# Substitutions in an antibody Fv modelled against a 4'-phosphopantetheinyl transferase domain

The starting design was an antibody Fv that sat against a 4'-phosphopantetheinyl transferase domain-containing protein, making most of its contacts through heavy CDR-H3. All structures and binding effects were computed rather than measured.

Target sequence: MIGNDIIDLRQAMLESNWRRKGYLDKLFSTKEQNWILKAKDQTQMVWLLWSMKESAYKIHSRRNNWRAFAPLKLTCQTLEIKGERVTGNVQCENITFFTQSMLSQHFIHTVATEQYPLPTIKVSISSYNPMDPSYRNTDPATVSHHGRYLALAYL

Starting design: VH: EVQLVESGGGLVQPGGSLRLSCAASGFTFDDYRMHWVRQAPGKGLEWVGWIIPDNGDTNYADSVKGRFTISADTSKNTAYLQMNSLRAEDTAVYYCARQEDAPYPSPNPKIALDYWGQGTLVTVSS VL: DIQMTQSPSSLSASVGDRVTITCRASQDIYNNLAWYQQKPGKAPKLLIYSASTLESGVPSRFSGSGSGTDFTLTISSLQPEDFATYYCQQTYDLPFTFGQGTKVEIK

In silico complex, binder last:
């Protein structure tokens, strides 16, 4: 089972101010906050960590079928950054989710899996048209959209 | 009860300056972005600019850029519009309005002005 | 800047009529559109955001549709309190531009 999350960085700036009082404390552990504070691009780190939590939550919510979103229970444990690609993991209770992220100036996209070693995952990122649902006919394993972008992932 | 109260409007000569205030109450000021929107007599709405009060980030319409400055004092729950080098075409009712700052990115974001003040009139005339 | 063009500029209608107002963007704005109602001497009031989501407390006779460049506000059965000027606003990119307005008058 896989989950994904895409964040349009321009859209995120227009809708959410992560620097506001109390924001980081509600969503991120002390370790995660230290990663954010030490990052060269703090906004990119915030949305990277968020996309990891959201991708893992998609898997977790489907298995539990009703869980309220609790971002502090989804803890990013490791990050390995190689240019525009990041691998990492997210811990929730006794479950580890393995993540792969792509960073760009325009978006961040993360895929989470329960499986290690990772299955072959095909990713398609394109322009989102809310009036065109035809992408559903390609049977993606997981779908995410935000702002300008539609992200599909296939096993 | 949510309130936004503009003040500071009046008559001013071309080339003059005026400072408008928008006093907010009934909501957590830091959870919102504050906008200024103006309406010339008998005309439509024109977006002037916004501020993110927590960090002071602003953006302006080209028609006012370099002449107008938006600021906020979060300790007073108040946004300000400093208007310099005023022109006759700046004559309008000036509204402040709020936009909710979302807790995280959303597929259907509420980027909209969900509450508006009553407005304050600025007249720029010789 | 993204230009927003409303049609018609004004219309006359009777109570009970179905009213349709259109708004066209100069570029793709996806679903980033809001609709406002303004009565004479009053501030605008939010009706719809994200093209089709009804603001809390707004009557269900109001609905919005569209995406991309073409958007529609519909009043399914016009009421006396609905005679006003209606504005669309794109919220896709700064500056957040408005349409020029559509005045709905009593026939």
């Amino acid at each position: 089972m896989i989950g994904n999350d895409i964040i349009d960085l321009r859209q995120a700036m227009l809708e959410s101010n992560w620097r506001r009082k109390g924001y980081l404390d509600k969503l991120f552990s002390t370790k995660e906050q230290n990663w954010i504070l030490k990052a060269k691009d703090q906004t990119q780190m915030v949305w990277l960590l968020w996309s990891m939590k959201e991708s893992a939550y998609k898997i977790h919510s489907r298995r539990n079928n009703w869980r309220a979103f609790a971002p502090l229970k989804l803890t990013c444990q490791t990050l390995e950054i190689k240019g525009e690609r990041v691998t990492g993991n997210v811990q929730c209770e006794n479950i580890t989710f393995f993540t792969q992220s792509m960073l760009s100036q325009h978006f961040i996209h993360t895929v989470a899996t329960e499986q290690y070693p990772l299955p072959t995952i095909k990713v398609s990122i394109s322009s989102y048209n809310p009036m065109d649902p035809s992408y559903r006919n390609t049977d993606p394993a997981t779908v995410s959209h935000h702002g300008r972008y539609l992200a599909l992932a296939y096993l | 009860e949510v309130q936004l109260v503009e003040s500071g409007g009046g008559l001013v000569q071309p080339g003059g300056s005026l400072r408008l205030s928008c006093a907010a109450s009934g909501f957590t000021f830091d959870d919102y972005r504050m906008h200024w929107v103006r309406q010339a007599p008998g005309k439509g709405l024109e977006w002037v600019g916004w501020i993110i009060p927590d960090n002071g980030d602003t953006n302006y319409a080209d028609s006012v850029k370099g002449r107008f400055t938006i600021s906020a004092d979060t300790s007073k729950n108040t946004a300000y519009l400093q208007m310099n080098s005023l022109r006759a075409e700046d004559t309008a009712v000036y509204y402040c309005a709020r936009q909710e700052d979302a807790p995280y990115p959303s597929p259907n974001p509420k980027i909209a002005l969900d509450y508006w003040g009553q407005g304050t009139l600025v007249t720029v005339s010789s | 800047d993204i230009q927003m063009t409303q049609s018609p500029s004004s219309l006359s209608a009777s109570v009970g009529d179905r009213v349709t107002i259109t708004c066209r963007a100069s570029q793709d704005i996806y679903n980033n559109l809001a609709w406002y109602q303004q009565k004479p001497g009053k501030a605008p009031k939010l009706l719809i955001y994200s093209a089709s989501t009804l603001e809390s407390g707004v009557p269900s006779r109001f609905s919005g549709s569209g995406s991309g460049t073409d958007f529609t506000l519909t009043i399914s059965s016009l009421q006396p309190e609905d005679f006003a000027t209606y504005y669309c606003q794109q919220t896709y990119d700064l500056p957040f531009t408005f349409g020029q307005g559509t005045k709905v008058e009593i026939k």

Numbering is sequential along each chain, and binder residues are labelled heavy or light. CDR-H3 ran along target Leu14 to Arg20 and reached target Ile7, Trp47, Trp50 and His146. The light chain met target Arg10, Gln11, Leu14, Pro130 and Arg148. Each variant was built on, and compared with, the current lead, initially this design.

## 1. Heavy Arg33Lys and heavy Pro105Met

Incorporating heavy Arg33Lys and Pro105Met was predicted to reduce affinity sharply. Heavy Arg33 had hydrogen-bonded to the backbone of target Met13 and Leu14, while heavy Pro105 had rested against target Ile7, Trp47 and His146. The variant could not be placed reliably, so neither substitution could be singled out, and both were dropped.

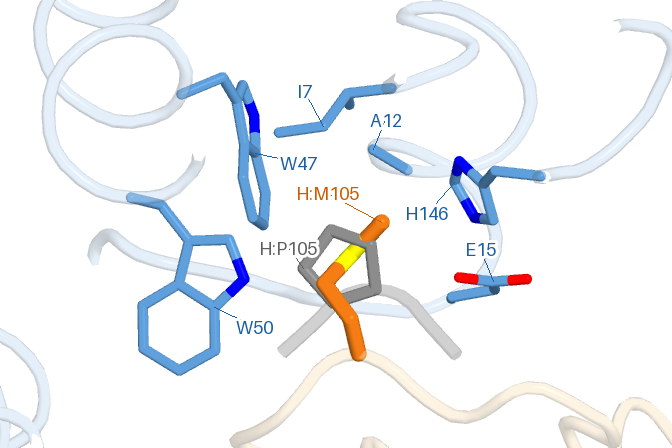
Heavy Pro105Met near target Ile7, Trp47, Trp50 and His146, with the old side chain gray, the new one orange and target residues blue. Only one of the repeated predictions is pictured each time, with dashes for its possible hydrogen bonds; the text counts only contacts that most of the models share.

## 2. Heavy Asp30Glu

Were the binder to take on heavy Asp30Glu, the expected result would be essentially unchanged binding. Both acids only grazed target Arg20, so the extra methylene presumably mattered little at this peripheral position. The current lead stood.

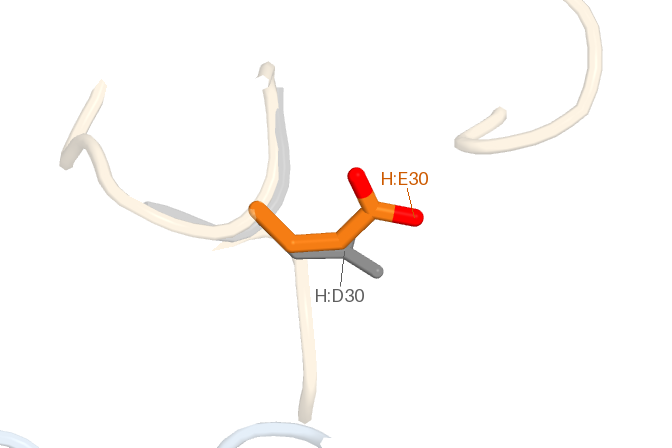
Heavy Asp30Glu, with no target residue close enough to be drawn.

## 3. Heavy Pro105Lys

The heavy Pro105Lys variant was modelled to engage the target far less strongly than the current lead and was discarded. No dependable binding geometry emerged. Proline had occupied a largely nonpolar site formed by target Ile7, Trp47 and His146, where burying a long, charged side chain was probably costly.

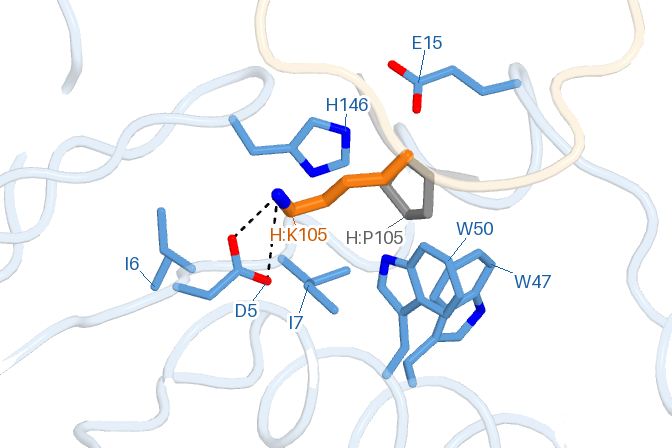
Heavy Pro105Lys near target Ile7, Glu15, Trp47, Trp50 and His146.

## 4. Heavy Pro109Leu and light Phe96Trp

Heavy Pro109Leu and light Phe96Trp were evaluated together, and the computed call was strongly unfavorable. Heavy Pro109 had lain against target Glu15 and light Phe96 against target Leu14. The resulting complex was too uncertain to interpret, though a loosened loop or crowding by the indole were possible causes. Neither substitution was kept.

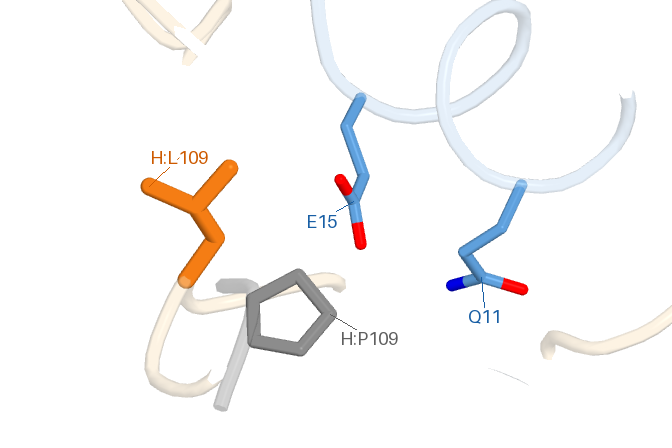
Heavy Pro109Leu near target Gln11 and Glu15.

## 5. Heavy Asp101Ser and heavy Pro105Leu

Per the model, heavy Asp101Ser with Pro105Leu probably left recognition of the target intact. Serine kept a backbone hydrogen bond to target Arg20 but lost the aspartate's salt bridge and its contacts with target Ser16 and Asn17. Leucine retained the proline's partners and added target Ala12 and Glu15. Elsewhere, heavy Asp54 gained a hydrogen bond to the target Arg20 backbone, while the light chain released target Gln11 and Pro130. Gains and losses may have cancelled, and the current lead remained.

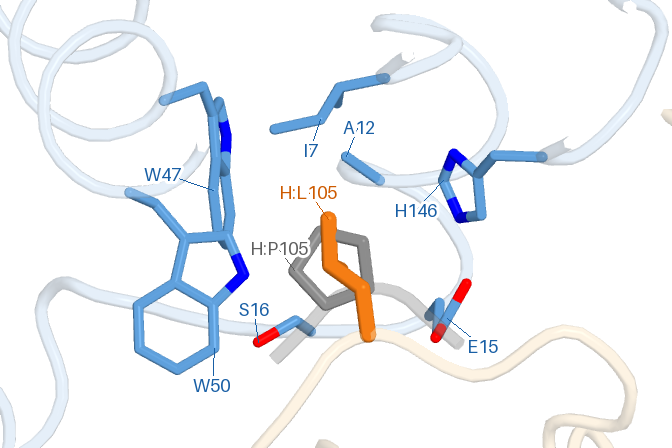
Heavy Pro105Leu near target Ile7, Ala12, Glu15, Trp47 and His146.

## 6. Light Phe96Leu

Incorporating light Phe96Leu was predicted to reduce affinity. The phenyl ring had pressed against target Leu14, whereas leucine made no persistent contact with the target. The smaller side chain apparently fell short of this hydrophobic partner, and phenylalanine was retained.

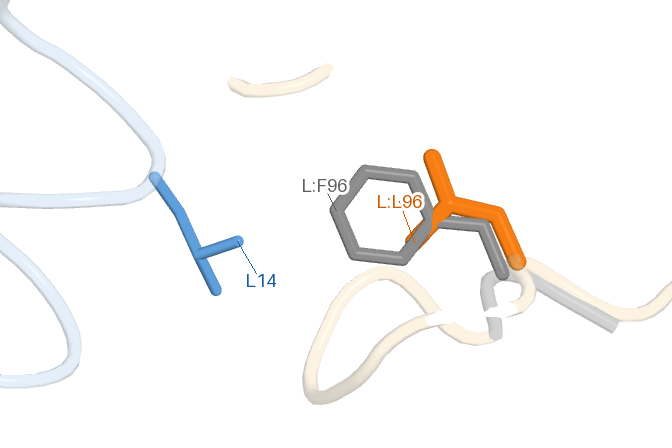
Light Phe96Leu beside target Leu14.

## 7. Heavy Arg33Tyr and heavy Tyr104Trp

Were the binder to adopt heavy Arg33Tyr and Tyr104Trp, the expected result would be weaker binding. Heavy Tyr33 touched target Leu14 and Asn17 and hydrogen-bonded to the latter's backbone, but gave up the arginine's bonds to the backbone of target Met13 and Leu14. Heavy Trp104 added target Leu27 and Phe69 to the existing contact with target Trp50. Broader packing may not have repaid the lost bonds, although the two effects were not separated. The pair was rejected.

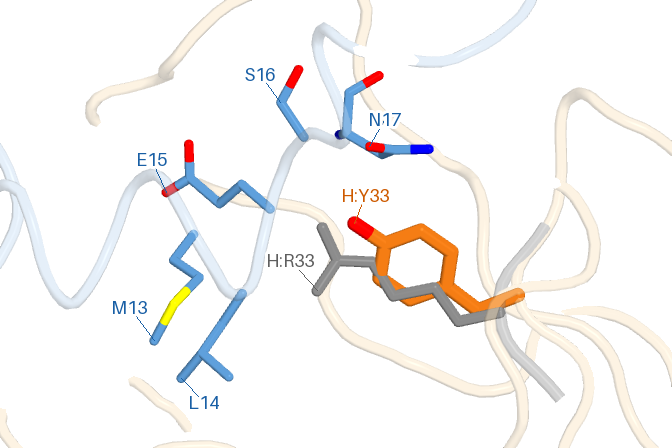
Heavy Arg33Tyr beside target Met13, Leu14 and Asn17.

## 8. Heavy Ala102Pro and heavy Tyr104Pro

The variant with heavy Ala102Pro and Tyr104Pro was computed to bind far less strongly than the current lead and was set aside. It found no credible position on the target. The heavy Ala102 backbone had hydrogen-bonded to target Glu15, Ser16 and Arg20, and heavy Tyr104 had met target Trp50. Proline lacks an amide hydrogen and restricts the backbone, so either substitution could have disrupted the loop.

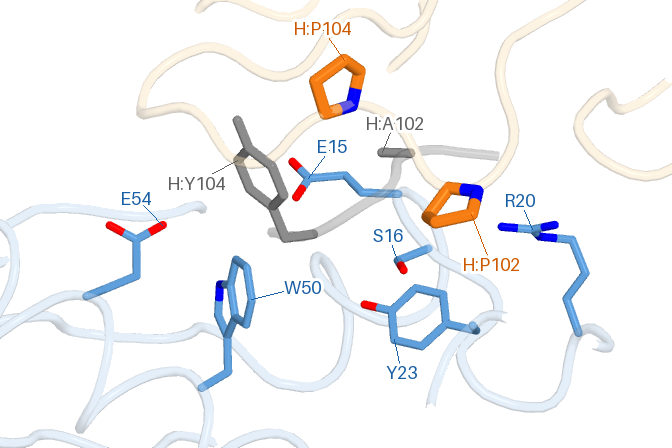
Heavy Ala102Pro and Tyr104Pro near target Glu15, Ser16, Arg20, Tyr23 and Trp50.

## 9. Heavy Asp101Tyr

Heavy Asp101Tyr was evaluated for its effect on binding, and the predicted call was favorable. Tyrosine still lay against target Ser16, Asn17 and Arg20, though without the aspartate's salt bridge and hydrogen bonds. Heavy Ala102 lost its bonds to target Ser16 and Arg20 but settled against target Glu15, and heavy Ile52 eased away from target Asn17. The broad ring may have covered this loop better, at a lower desolvation cost than a carboxylate. This variant became the current lead.

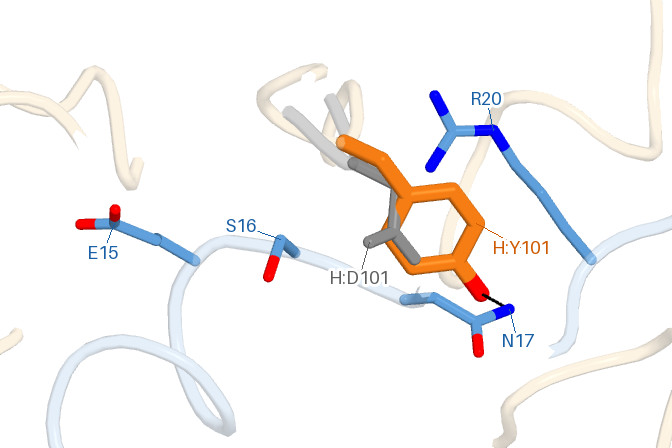
Heavy Asp101Tyr beside target Glu15, Ser16, Asn17 and Arg20.

## 10. Heavy Ile52Asn and light Tyr92Phe

Per the model, heavy Ile52Asn with light Tyr92Phe probably enhanced recognition. Heavy position 52 only brushed target Asn17, before and after. Like the tyrosine, light Phe92 contacted target Arg10 and Arg148 and made a backbone hydrogen bond to the former, suggesting that the hydroxyl was dispensable. Light Tyr30 gained a hydrogen bond to target Ser127, but the contacts otherwise offered little explanation. Both substitutions were carried forward.

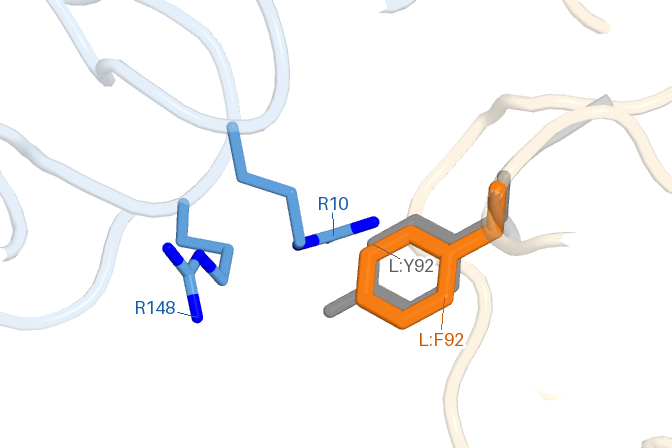
Light Tyr92Phe beside target Arg10 and Arg148.

## 11. Heavy Pro103Leu and heavy Tyr104Phe

Incorporating heavy Pro103Leu and Tyr104Phe was predicted to leave affinity about the same. Leucine preserved the backbone hydrogen bond to target Tyr23 and added packing against that residue. Phenylalanine met target Trp50 as tyrosine had, suggesting that the ring mattered more than its hydroxyl. The current lead was unchanged.

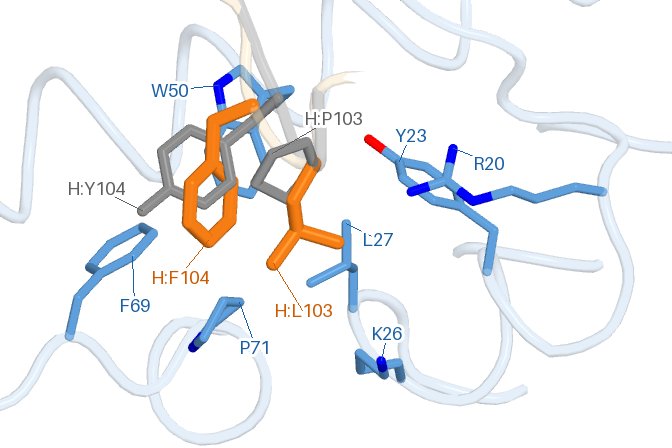
Heavy Pro103Leu and Tyr104Phe near target Tyr23, Leu27, Trp50 and Phe69.

## 12. Heavy Tyr104His and heavy Pro105Arg

Were the binder to acquire heavy Tyr104His and Pro105Arg, the modelled result would be a large loss of binding. The original residues had together covered target Ile7, Trp47, Trp50 and His146, whereas the variant yielded no trustworthy complex. As with lysine earlier, a charge at heavy position 105 probably suited this nonpolar site poorly, although histidine may have contributed. Both were discarded.

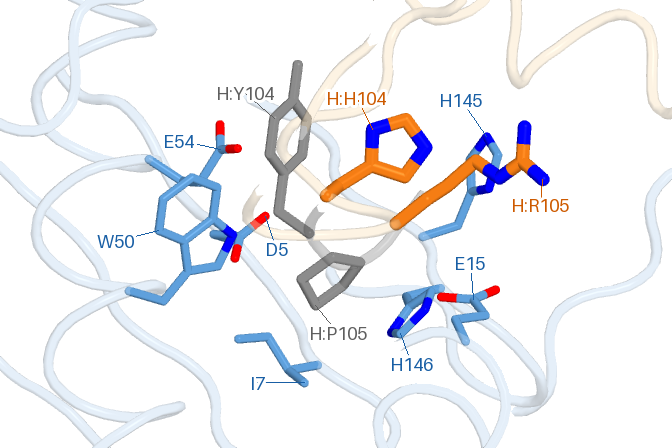
Heavy Tyr104His and Pro105Arg near target Ile7, Glu15, Trp50 and His146.

## 13. Light Asn31Tyr

The light Asn31Tyr variant was predicted to engage the target about as strongly as the current lead. Asparagine had made no lasting contact, whereas tyrosine reached target Tyr128 and Pro130 and hydrogen-bonded to the target Gly147 backbone. The contacts did not explain the lack of benefit, and the substitution was not adopted.

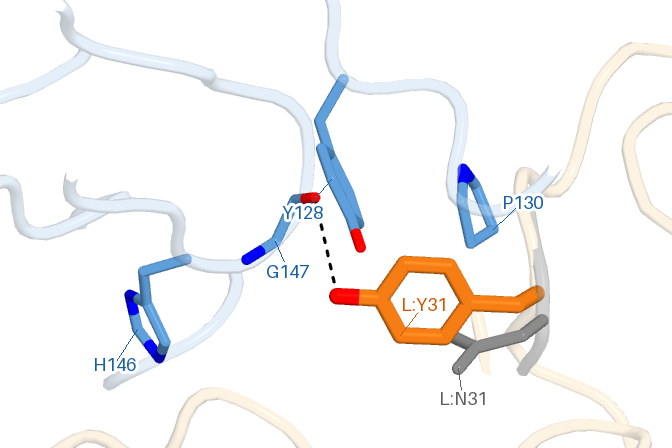
Light Asn31Tyr near target Tyr128, Pro130 and Gly147.

## 14. Heavy Tyr101Val and heavy Tyr104Trp

Heavy Tyr101Val and Tyr104Trp were assessed together, and the computed call was strongly unfavorable. Valine touched target Glu15, Ser16 and Asn17 but lost the tyrosine's contact with target Arg20 and the hydrogen bond it had by then formed to target Asn17. Tryptophan added target Leu27. However, heavy Pro103 lost its bond to target Tyr23 and heavy Pro105 left target Ile7, suggesting a displaced loop. Either substitution could have been responsible, and neither was kept.

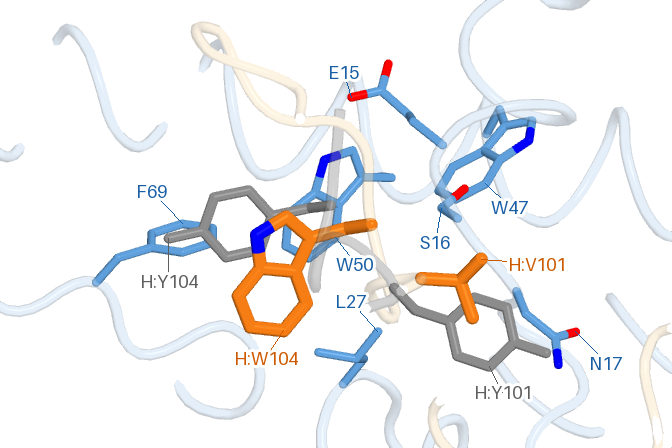
Heavy Tyr101Val and Tyr104Trp near target Ser16, Asn17, Leu27 and Trp50.

## 15. Heavy Pro103Val and light Tyr30Ile

Per the model, heavy Pro103Val with light Tyr30Ile probably improved recognition. Valine kept the backbone hydrogen bond to target Tyr23 and reached target Leu27, while heavy Tyr104 gained target Phe69. Isoleucine gave up the hydrogen bond to target Ser127, retained target Tyr128 and Arg148, and added target Pro130. Better nonpolar packing at either site could account for the gain. The pair entered the current lead.

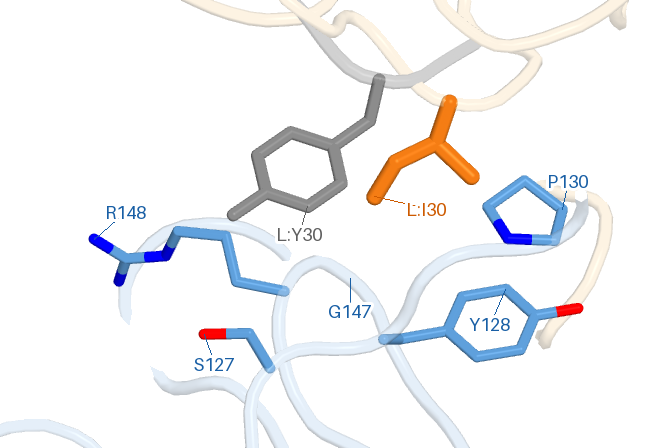
Light Tyr30Ile near target Ser127, Tyr128, Pro130 and Arg148.

## 16. Heavy Ala102Pro and light Ile30Tyr

Incorporating heavy Ala102Pro and light Ile30Tyr was predicted to reduce affinity greatly. Heavy Ala102 had shared a backbone hydrogen bond with target Glu15, and light Ile30 had contacted target Tyr128, Pro130 and Arg148. The variant's placement was unresolved, and it was rejected. Because earlier leads had accommodated light Tyr30, the proline was the likelier cause, though it was never tested alone.

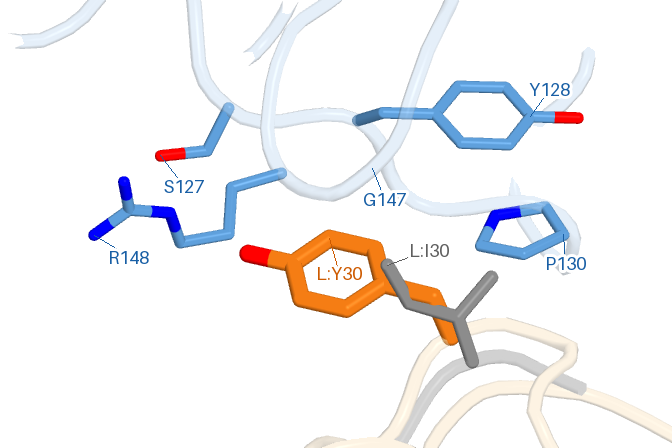
Light Ile30Tyr near target Tyr128, Pro130 and Arg148.

## Final design and target preferences

Variant 15 was the best overall, carrying heavy Ile52Asn, Asp101Tyr and Pro103Val with light Tyr30Ile and Tyr92Phe. It was predicted to bind far better than the starting design, through a confidently modelled interface.

Final sequence: VH: EVQLVESGGGLVQPGGSLRLSCAASGFTFDDYRMHWVRQAPGKGLEWVGWINPDNGDTNYADSVKGRFTISADTSKNTAYLQMNSLRAEDTAVYYCARQEYAVYPSPNPKIALDYWGQGTLVTVSS VL: DIQMTQSPSSLSASVGDRVTITCRASQDIINNLAWYQQKPGKAPKLLIYSASTLESGVPSRFSGSGSGTDFTLTISSLQPEDFATYYCQQTFDLPFTFGQGTKVEIK

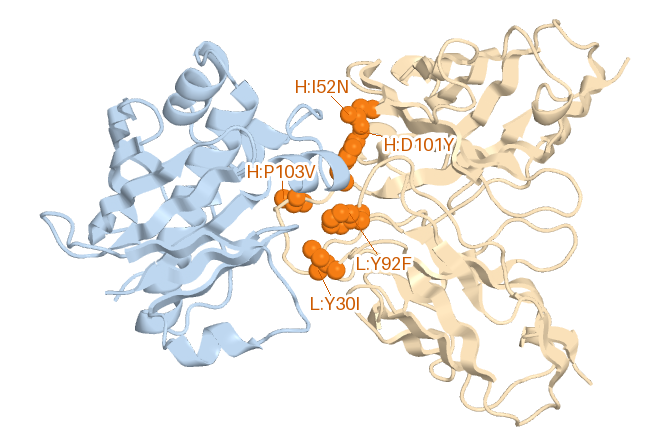
The final complex, with the target pale blue, the binder pale orange and side chains that differ from the start as orange spheres.

The predictions favored a binder centred on target Leu14 to Arg20. They supported tyrosine at heavy position 101 across target Ser16, Asn17 and Arg20, and phenylalanine at light position 96 against target Leu14. Every lead also kept heavy Arg33 and Ala102 bonded to the target backbone, and the final design held target Arg10 with light Phe92 and a salt bridge from light Asp93.

Beyond that segment, the predictions favored nonpolar surfaces: an aliphatic residue at heavy 103 near target Tyr23 and Leu27, tyrosine or phenylalanine at heavy 104 against target Trp50, and proline or possibly leucine at heavy 105 beside target Ile7, Trp47 and His146. Isoleucine at light 30 appeared to suit target Tyr128 and Pro130.

They argued against positive charge at heavy 105 and a smaller side chain at light 96. Proline at heavy 102, tryptophan at heavy 104 and replacement of heavy Arg33 were also disfavored, though only in paired substitutions. Added contacts alone did not ensure better predicted binding.